# Mutating a minibinder against a Streptomycetaceae flavin reductase family protein

Target sequence: MTVGQTLERRAVEVDADRFREAMARLAAPVVVVTTRYGERDWGMTASAVMSVSLDPPLVTVGIARTAGCHRALTRAPEFVINVLGDRQQDLARRFAGRGVDRFAGGGTDALPGSGLPVVRGAGVVCRCERWDVVTVGDHDLLIGRPVAIELAETAGDPLLWYRRSFGRAAPAPM

Starting minibinder, 80 residues: GMSDKEVVKEIAKKAIEESKSQKELKERLNKVYFEAVEKGLLPDFSHGEIDYNPPKLAKLFDEDDDSDLEAFKEKVKEAI

In silico complex, binder last:
């Protein structure tokens, strides 16, 4: 079967397993999205993150409507996107766990004024004002306007999510 | 022989039976599913967020549950 034959056929709805495999091949950054809401710290590991706009500067993260942090992240006035480095995979695993205290293992600090949790040692820490929440299918796009950005002094390699596993960036072959 | 999903389910059942608290049960099962996905034994269960847990289990784990441990174990067995 040729590429043209596959792409010419239109499906009413593509196969879910095939869709998941296609998306697994799309290498993605790994972030932990954090906030404080209802006198609690909230955080989740995510890979559906991208830049949206330069004017104004906007970023987005996709959040399943069934995610445990969904209410907190879509209602809090601010949240933080913490872009993880390639040595932070254990923290990424912890913030993906369900029904556990994601903050008990340490690795975060509270901002002194707002109390917002931030990930210590992240390559980028982007404090965002909530700009909009857009429902698309079974997810919401949480859109944030950065109001403060901290970049790590030493640029490290980012943590990647690729083929259902944590990975690291490699330079392109010369 | 047993499928990869059946192997993971049996490992999960053993962890459920051995756990002595809801907290321990949740911690052990999160680990079982993290490792299964990383070893390629199960697909991941999320899109956009990273989540190793089967959907029914994830929902159960996110809820506060007043059940005693044995009742909770039965709910968990049904969710895996």
């Amino acid at each position: 079967m040729t590429v043209g034959q596959t792409l010419e056929r239109r499906a009413v709805e593509v196969d879910a397993d095939r869709f998941r495999e296609a998306m697994a091949r799309l290498a993605a950054p790994v972030v932990v999205v954090t906030t404080r809401y209802g006198e609690r710290d909230w955080g989740m590991t995510a890979s559906a993150v991208m830049s949206v706009s330069l004017d104004p500067p906007l970023v987005t993260v996709g959040i399943a409507r069934t995610a445990g942090c969904h209410r907190a992240l879509t209602r809090a006035p601010e949240f933080v996107i913490n872009v993880l480095g390639d040595r932070q995979q254990d923290l990424a695993r912890r913030f993906a766990g369900r029904g556990v205290d994601r903050f008990a293992g340490g690795g975060t600090d509270a901002l002194p004024g707002s109390g917002l949790p931030v990930v210590r040692g992240a390559g980028v820490v982007c404090r965002c004002e909530r700009w909009d929440v857009v429902t698309v299918g079974d997810h919401d796009l949480l859109i944030g306007r950065p109001v403060a950005i901290e970049l790590a002094e030493t640029a490290g390699d980012p943590l990647l999510w690729y083929r259902r596993s944590f990975g690291r960036a490699a330079p392109a072959p010369m | 022989g047993m499928s990869d999903k059946e192997v993971v389910k049996e490992i999960a059942k053993k962890a459920i039976e051995e756990s002595k608290s809801q907290k321990e049960l949740k911690e052990r099962l999160n680990k079982v599913y993290f490792e299964a996905v990383e070893k390629g034994l199960l697909p991941d269960f999320s899109h956009g967020e990273i989540d190793y847990n089967p959907p029914k289990l994830a929902k159960l784990f996110d809820e506060d549950d007043d059940s005693d441990l044995e009742a909770f174990k039965e709910k968990v067995k049904e969710a895996i």

In the starting model, a long binder loop ran along target residues Met44 to Ala48, setting binder Ile50 against the target's Val30 and Trp161. The binder's second helix lay over target Arg93, Gly97 and Arg164, while its third helix and the end of the loop gathered around target Arg98.

All structures and binding changes here were computed by prediction, not measured. Each candidate was made from, and compared with, the parent sequence, meaning the best design up to that point. Mutations always refer to the binder.

## 1. His47Gln + Gly48Tyr

In the binder loop, His47 touched target Met23 and His139, and Gly48 hydrogen-bonded, backbone to backbone, with target Ser47 and Ala48. The His47Gln + Gly48Tyr variant showed greatly reduced predicted binding and could not be placed reliably. So close a backbone approach probably leaves no room for tyrosine, although the glutamine may have contributed.

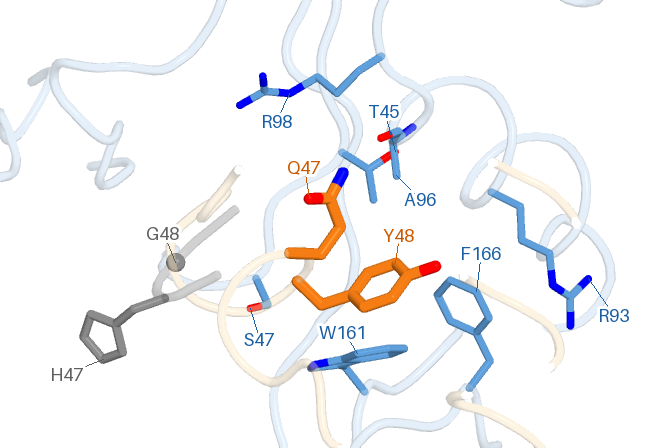
His47Gln + Gly48Tyr laid onto the parent's pose near target Ser47 and Trp161, with old side chains gray, new ones orange and target residues blue. The close-ups each come from a single predicted structure, whose polar contacts are dashed; only those that persist from model to model count as bonds in the text.

## 2. Lys26Arg + Glu49Met

Lys26, on the binder's second helix, lay against target Gly99, while loop residue Glu49 touched target Met44 and hydrogen-bonded to the Ala64 backbone. This candidate was predicted to associate less readily than the parent sequence. The arginine only grazed target Gly99 and Val100. The methionine reached target Met44, Ile63, Ala64 and Ala67, but that packing may not have repaid the lost hydrogen bond.

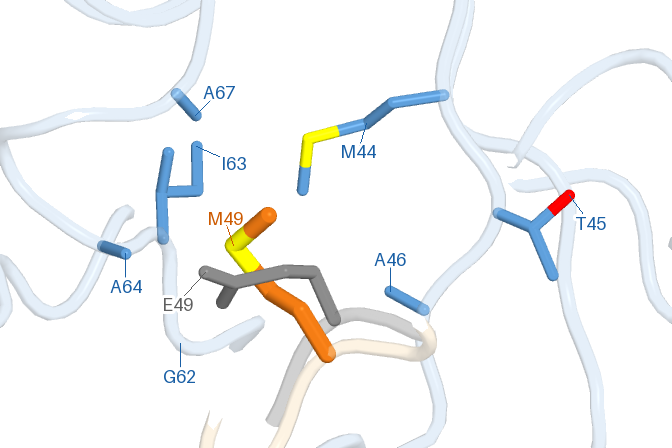
Glu49Met among target Met44, Ile63, Ala64 and Ala67.

## 3. Tyr52Ala

Tyr52, in the binder loop, rested on target Ala96 and Trp161. Upon Tyr52Ala, the modelled complex formed less readily. Alanine made no lasting contact, and binder Asn53 left target Arg98. Binder Phe34 picked up target Trp161 and Phe166, apparently without making up for the missing ring.

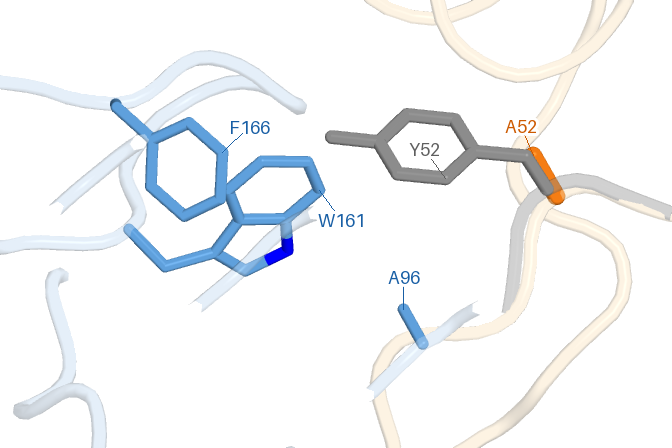
Tyr52Ala beside target Ala96, Trp161 and Phe166.

## 4. His47Ile + Ala58Ile

Binder His47 sat against target Met23 and His139, and Ala58, on the third helix, against target Arg98. Putting isoleucine at both reduced predicted binding. Ile47 met target Phe19, Arg20 and Met23, and Ile58 still touched Arg98, but binder Ile50 lost its backbone hydrogen bond to target Thr45. Either branched side chain could have nudged the loop out of position.

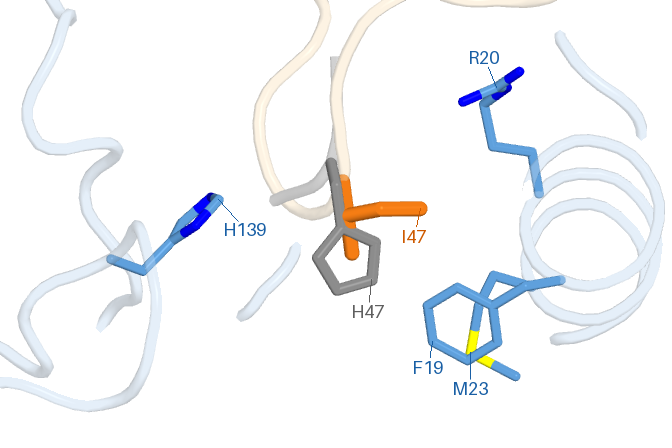
His47Ile with target Phe19, Arg20, Met23 and His139.

## 5. Glu49Lys

This mutation reversed the charge of the binder glutamate that contacted target Met44 and the Ala64 backbone. The candidate was predicted to associate far less readily, and no dependable binding mode emerged. Lysine cannot accept a hydrogen bond from a backbone amide, and its positive charge may also be unwelcome at this arginine-rich site.

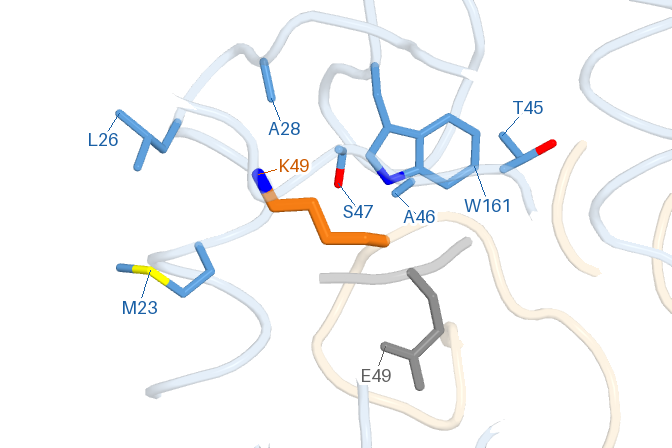
Glu49Lys superimposed on the parent's pose, with target Thr45, Ala46, Ser47 and Trp161.

## 6. Asn30Asp + Glu49Gln

Asn30, on the binder's second helix, touched target Gly97 and hydrogen-bonded to the Arg98 backbone, while Glu49 held the backbone of target Ala64. With amide and acid exchanged, the computed complex formed much less readily and had no settled geometry. The net charge was unchanged, which suggests that the placement of donors and acceptors mattered at one or both positions.

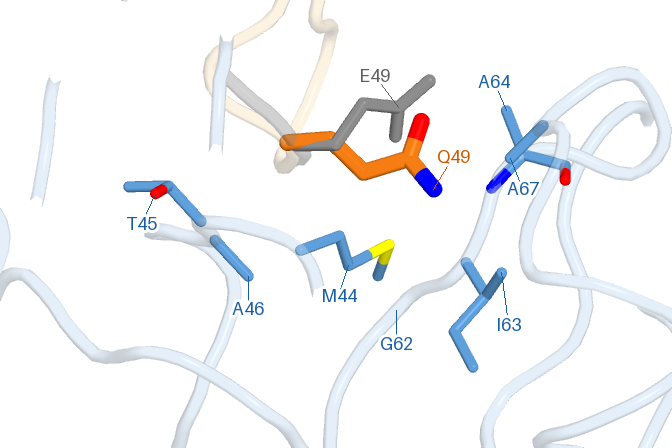
Glu49Gln near target Met44, Ile63 and Ala64.

## 7. Tyr52Ser + Phe61Leu

Binder Tyr52 covered target Ala96 and Trp161, and Phe61, on the third helix, leaned on target Arg98. The variant showed weaker predicted binding. Leucine stayed on Arg98, but serine found no stable partner, and binder Phe34 again took up target Trp161 and Phe166. The resemblance to Tyr52Ala points to the lost tyrosine without clearing the leucine.

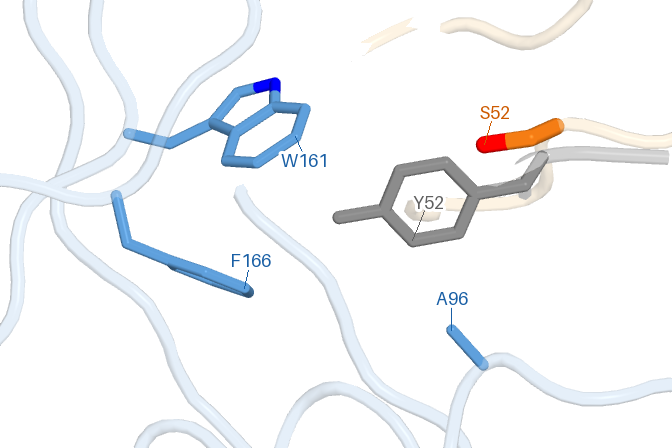
Tyr52Ser facing target Ala96, Trp161 and Phe166.

## 8. Phe34Met

Phe34, on the binder's second helix, lay across target Arg93 and Gly97. The methionine variant was predicted to associate more readily and became the parent sequence. Met34 retained only Arg93, binder Glu38 gained target Phe166, and binder Tyr52 came off target Trp161. A flexible side chain may have let the helix settle better, though the contacts alone do not explain the gain.

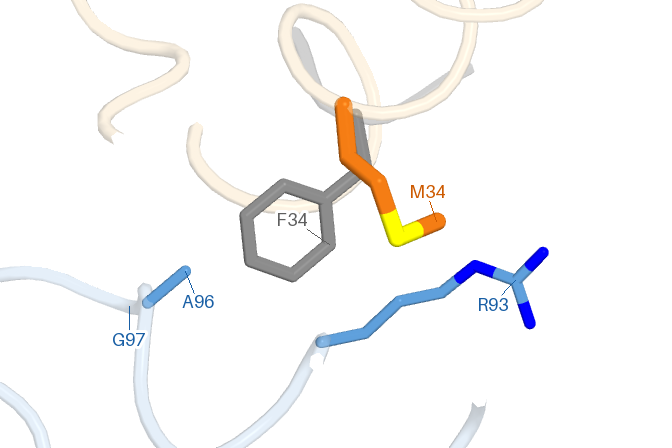
Phe34Met alongside target Arg93, Ala96 and Gly97.

## 9. Asn30Tyr + Glu49Asn

Binder Asn30 and Glu49 both hydrogen-bonded to the target backbone, at Arg98 and Ala64 respectively. Upon their mutation, the complex was predicted to form far less readily, with the binder's position left uncertain. Tyrosine may be too bulky beside target Gly97, and asparagine too short to reach Ala64, but the effects cannot be separated.

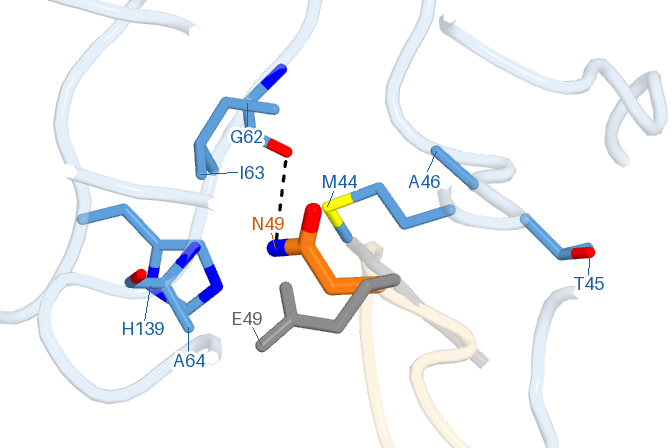
Glu49Asn with target Met44, Ala64 and His139.

## 10. Lys26Val + Asp44Phe

Binder Lys26 touched target Gly99, and Asp44, in the loop, lay against target Arg164. This variant showed reduced binding in the prediction. Valine kept Gly99 and phenylalanine met target Trp161 and Arg164, but binder Val37, Glu38 and Asp62 lost their respective contacts with target Arg164, Phe166 and Gly99. Accommodating the new ring may have displaced the helices.

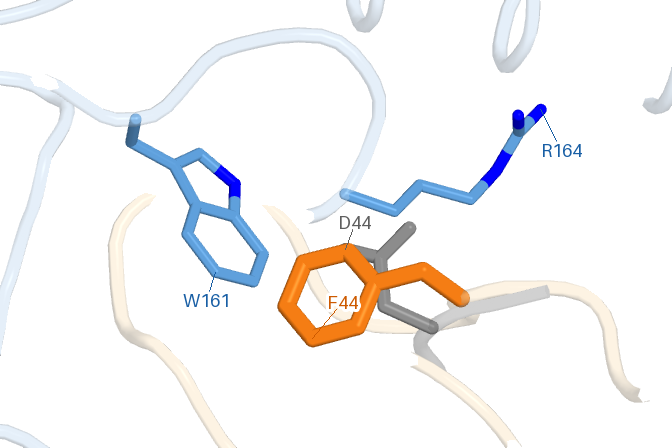
Asp44Phe next to target Trp161 and Arg164.

## 11. Met34Asp + Gly48Met

Binder Met34 rested on target Arg93, and Gly48 paired with the backbone of target Ser47 and Ala48. The candidate was predicted to associate much less readily and yielded no trustworthy arrangement. As with tyrosine, a side chain at binder position 48 plausibly obstructed the pairing, while aspartate may have given up useful nonpolar contact.

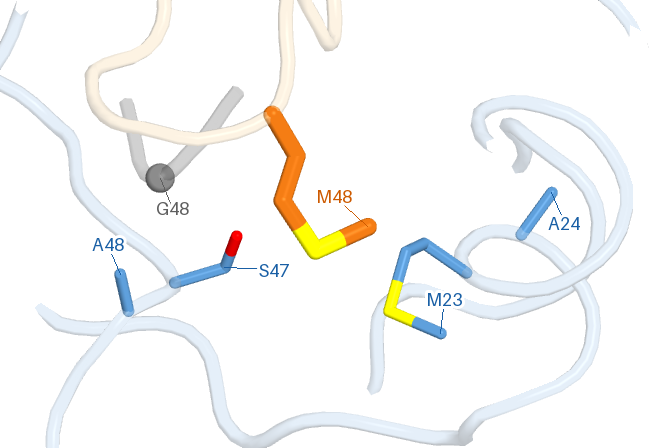
Gly48Met near target Met23, Ala24, Ser47 and Ala48.

## 12. Glu49Asp + Ala58Met

Binder Glu49 reached target Met44 and Ala64, and Ala58 sat against target Arg98. With both mutations, the modelled complex formed far less readily, and its contacts could not be assigned with confidence. Aspartate keeps the charge but is a methylene shorter, so reach may matter. Crowding of Arg98 by the methionine is also possible.

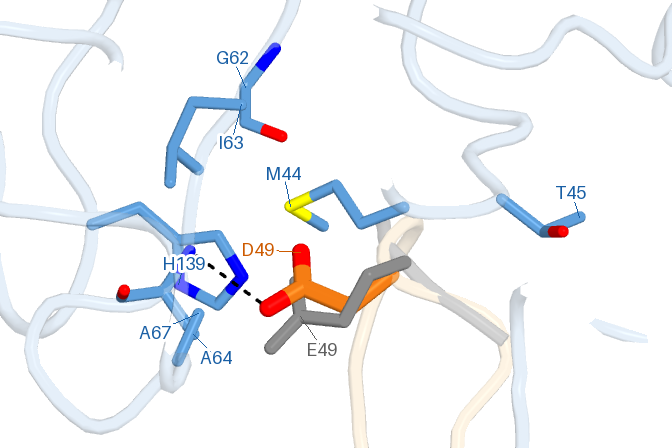
Glu49Asp among target Met44, Gly62, Ile63 and Ala64.

## 13. Met34Gln + Asp51Ser

Binder Met34 touched target Arg93, and Asp51, in the loop, formed a salt bridge with target Arg98. Predicted binding was essentially unchanged, so the parent sequence stayed. Glutamine hydrogen-bonded to the Arg93 backbone and serine to Arg98. Binder Glu49 now formed its own salt bridge with Arg98, perhaps compensating for the missing aspartate.

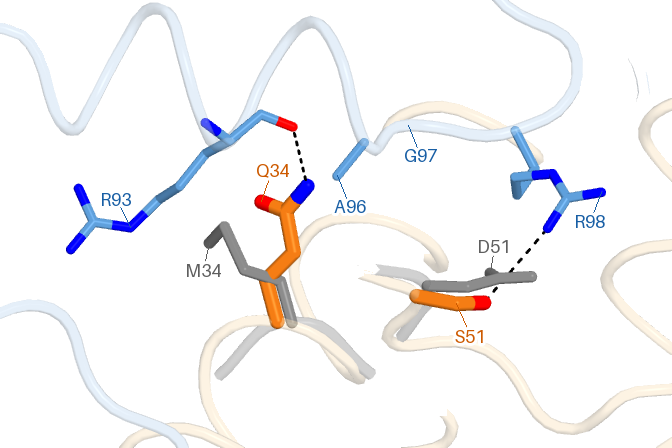
Met34Gln + Asp51Ser with target Arg93, Ala96, Gly97 and Arg98.

## 14. His47Ile + Phe61Met

Binder His47 lay on target Met23 and bonded through its backbone to His139, while Phe61 touched target Arg98. This candidate was predicted to associate more readily, and both mutations were carried forward. Isoleucine met target Phe19 and kept the backbone bond, and methionine remained on Arg98. A nonpolar residue plausibly suits the Phe19 patch, but His47Ile had lost ground when paired with Ala58Ile, so the accompanying mutation or the Met34 background probably mattered.

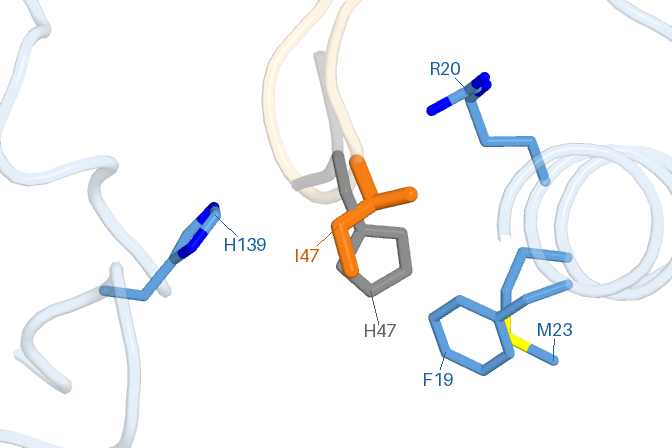
His47Ile beside target Phe19, Arg20, Met23 and His139.

## 15. Asn53Leu + Glu78Ala

Asn53, in the binder loop, lay against target Arg98, whereas Glu78, on the fourth helix, had no persistent target contact. Upon Asn53Leu + Glu78Ala, the computed complex formed more readily, and this became the parent sequence. Leucine stayed on Arg98, Ala78 remained off the interface, and binder Tyr52 regained target Trp161. Leucine may better match the arginine's aliphatic stem, although an indirect effect of Ala78 cannot be excluded.

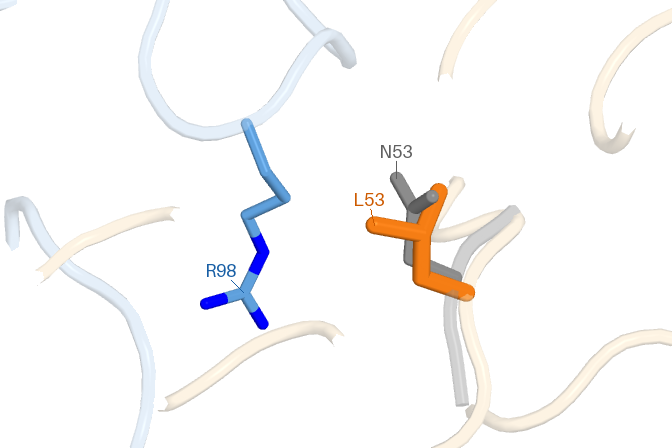
Asn53Leu beside target Arg98.

## 16. Glu10Ala + Tyr52Ser

Glu10, on the binder's first helix, had no regular target partner, while Tyr52 touched target Ala96 and Trp161. The variant showed about the same predicted binding and was not kept. Neither new residue engaged the target steadily, and binder Ile50 and Asp62 lost their hydrogen bonds to target Thr45 and Gly99. The contacts do not explain why removing the tyrosine was tolerated this time.

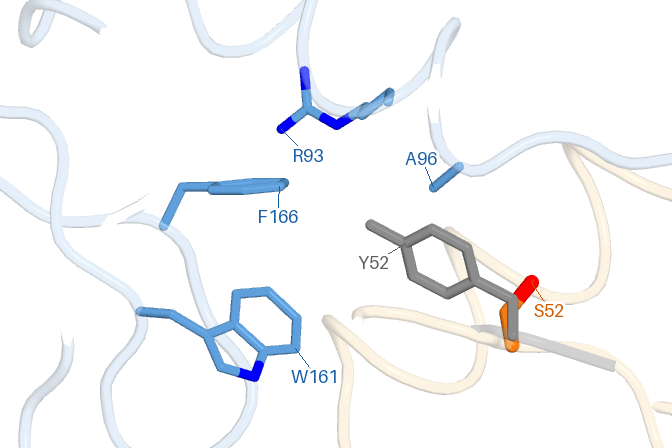
Tyr52Ser near target Arg93, Ala96, Trp161 and Phe166.

## 17. Glu27Gln + Asp51Ser

Glu27, on the binder's second helix, brushed target Val100, and Asp51 paired with the charge of target Arg98. The candidate was predicted to associate about as readily as the parent sequence, which was retained. Glutamine remained marginal, and serine only skimmed Arg98. This salt bridge again seemed dispensable, perhaps because binder Asp62 offered the arginine another.

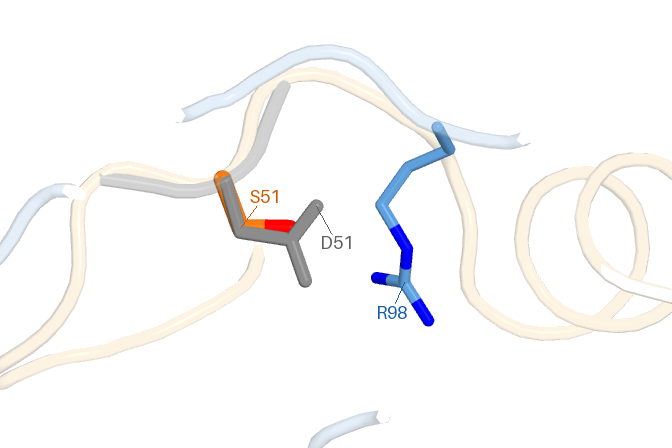
Asp51Ser next to target Arg98.

## 18. Ile47His + Tyr52Ala

Binder Ile47 by now contacted target Phe19, Arg20 and Met23, and Tyr52 lay on target Ala96 and Trp161. Upon Ile47His + Tyr52Ala, the modelled complex formed far less readily. Histidine kept Phe19, Arg20 and the backbone bond to target His139 but lost Met23, and alanine held nothing consistently. Binder Asp44 and Asp62 also shed contacts, although Val37 gained target Trp161. Weakening nonpolar contact at both positions may have loosened the whole loop.

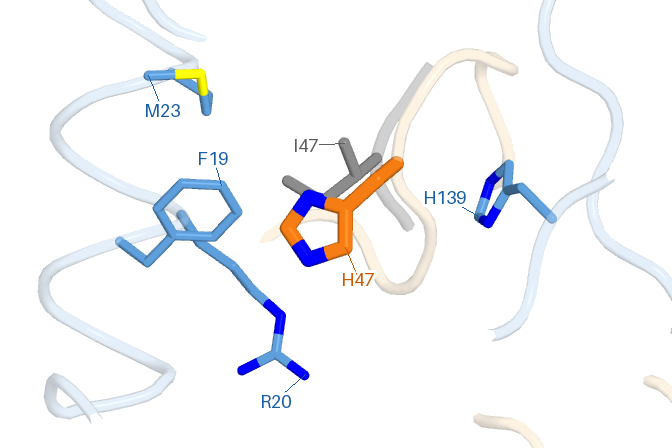
Ile47His with target Phe19, Arg20, Met23 and His139.

## The final design and what the target wants

The best design was candidate 15, carrying Phe34Met + His47Ile + Asn53Leu + Phe61Met + Glu78Ala. It was predicted to bind far better than the start, with a confidently modelled interface.

Final sequence: GMSDKEVVKEIAKKAIEESKSQKELKERLNKVYMEAVEKGLLPDFSIGEIDYLPPKLAKLMDEDDDSDLEAFKEKVKAAI

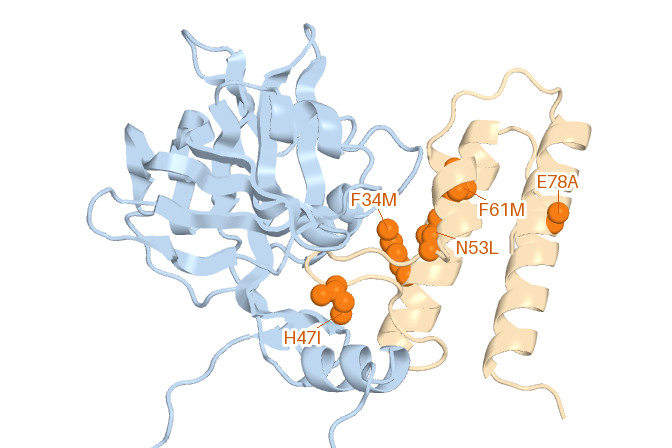
The whole final complex, with the target pale blue, the binder pale orange and side chains that differ from the start as orange spheres.

The predictions favor an intact Gly48, Glu49 and Ile50 at the center of the binder loop: glycine for close backbone pairing, glutamate to reach the backbone of target Ala64, and isoleucine, never varied here, against target Val30, Trp161 and Phe166. Every candidate that altered Gly48 or Glu49 fared worse, though only Glu49Lys was tested alone.

Around that core, they favor aliphatic side chains on the binder: Met34 on target Arg93, Ile47 on target Phe19 and Met23, and Leu53 and Met61 around target Arg98. Of these, only Met34 was shown to help by itself. Binder Glu38, Asp44 and Asp62 supplied acids for target Arg93, Arg164 and Arg98, whereas Asp51 could give way to serine. Binder Tyr52 is the safer choice over Ala96 and Trp161 of the target, although serine was tolerated once.

Above all, the predictions argue against a positive charge at binder position 49. On the weaker evidence of paired mutations, they also discourage bulk at positions 48 and 58, an aromatic ring at 44, and replacing Asn30.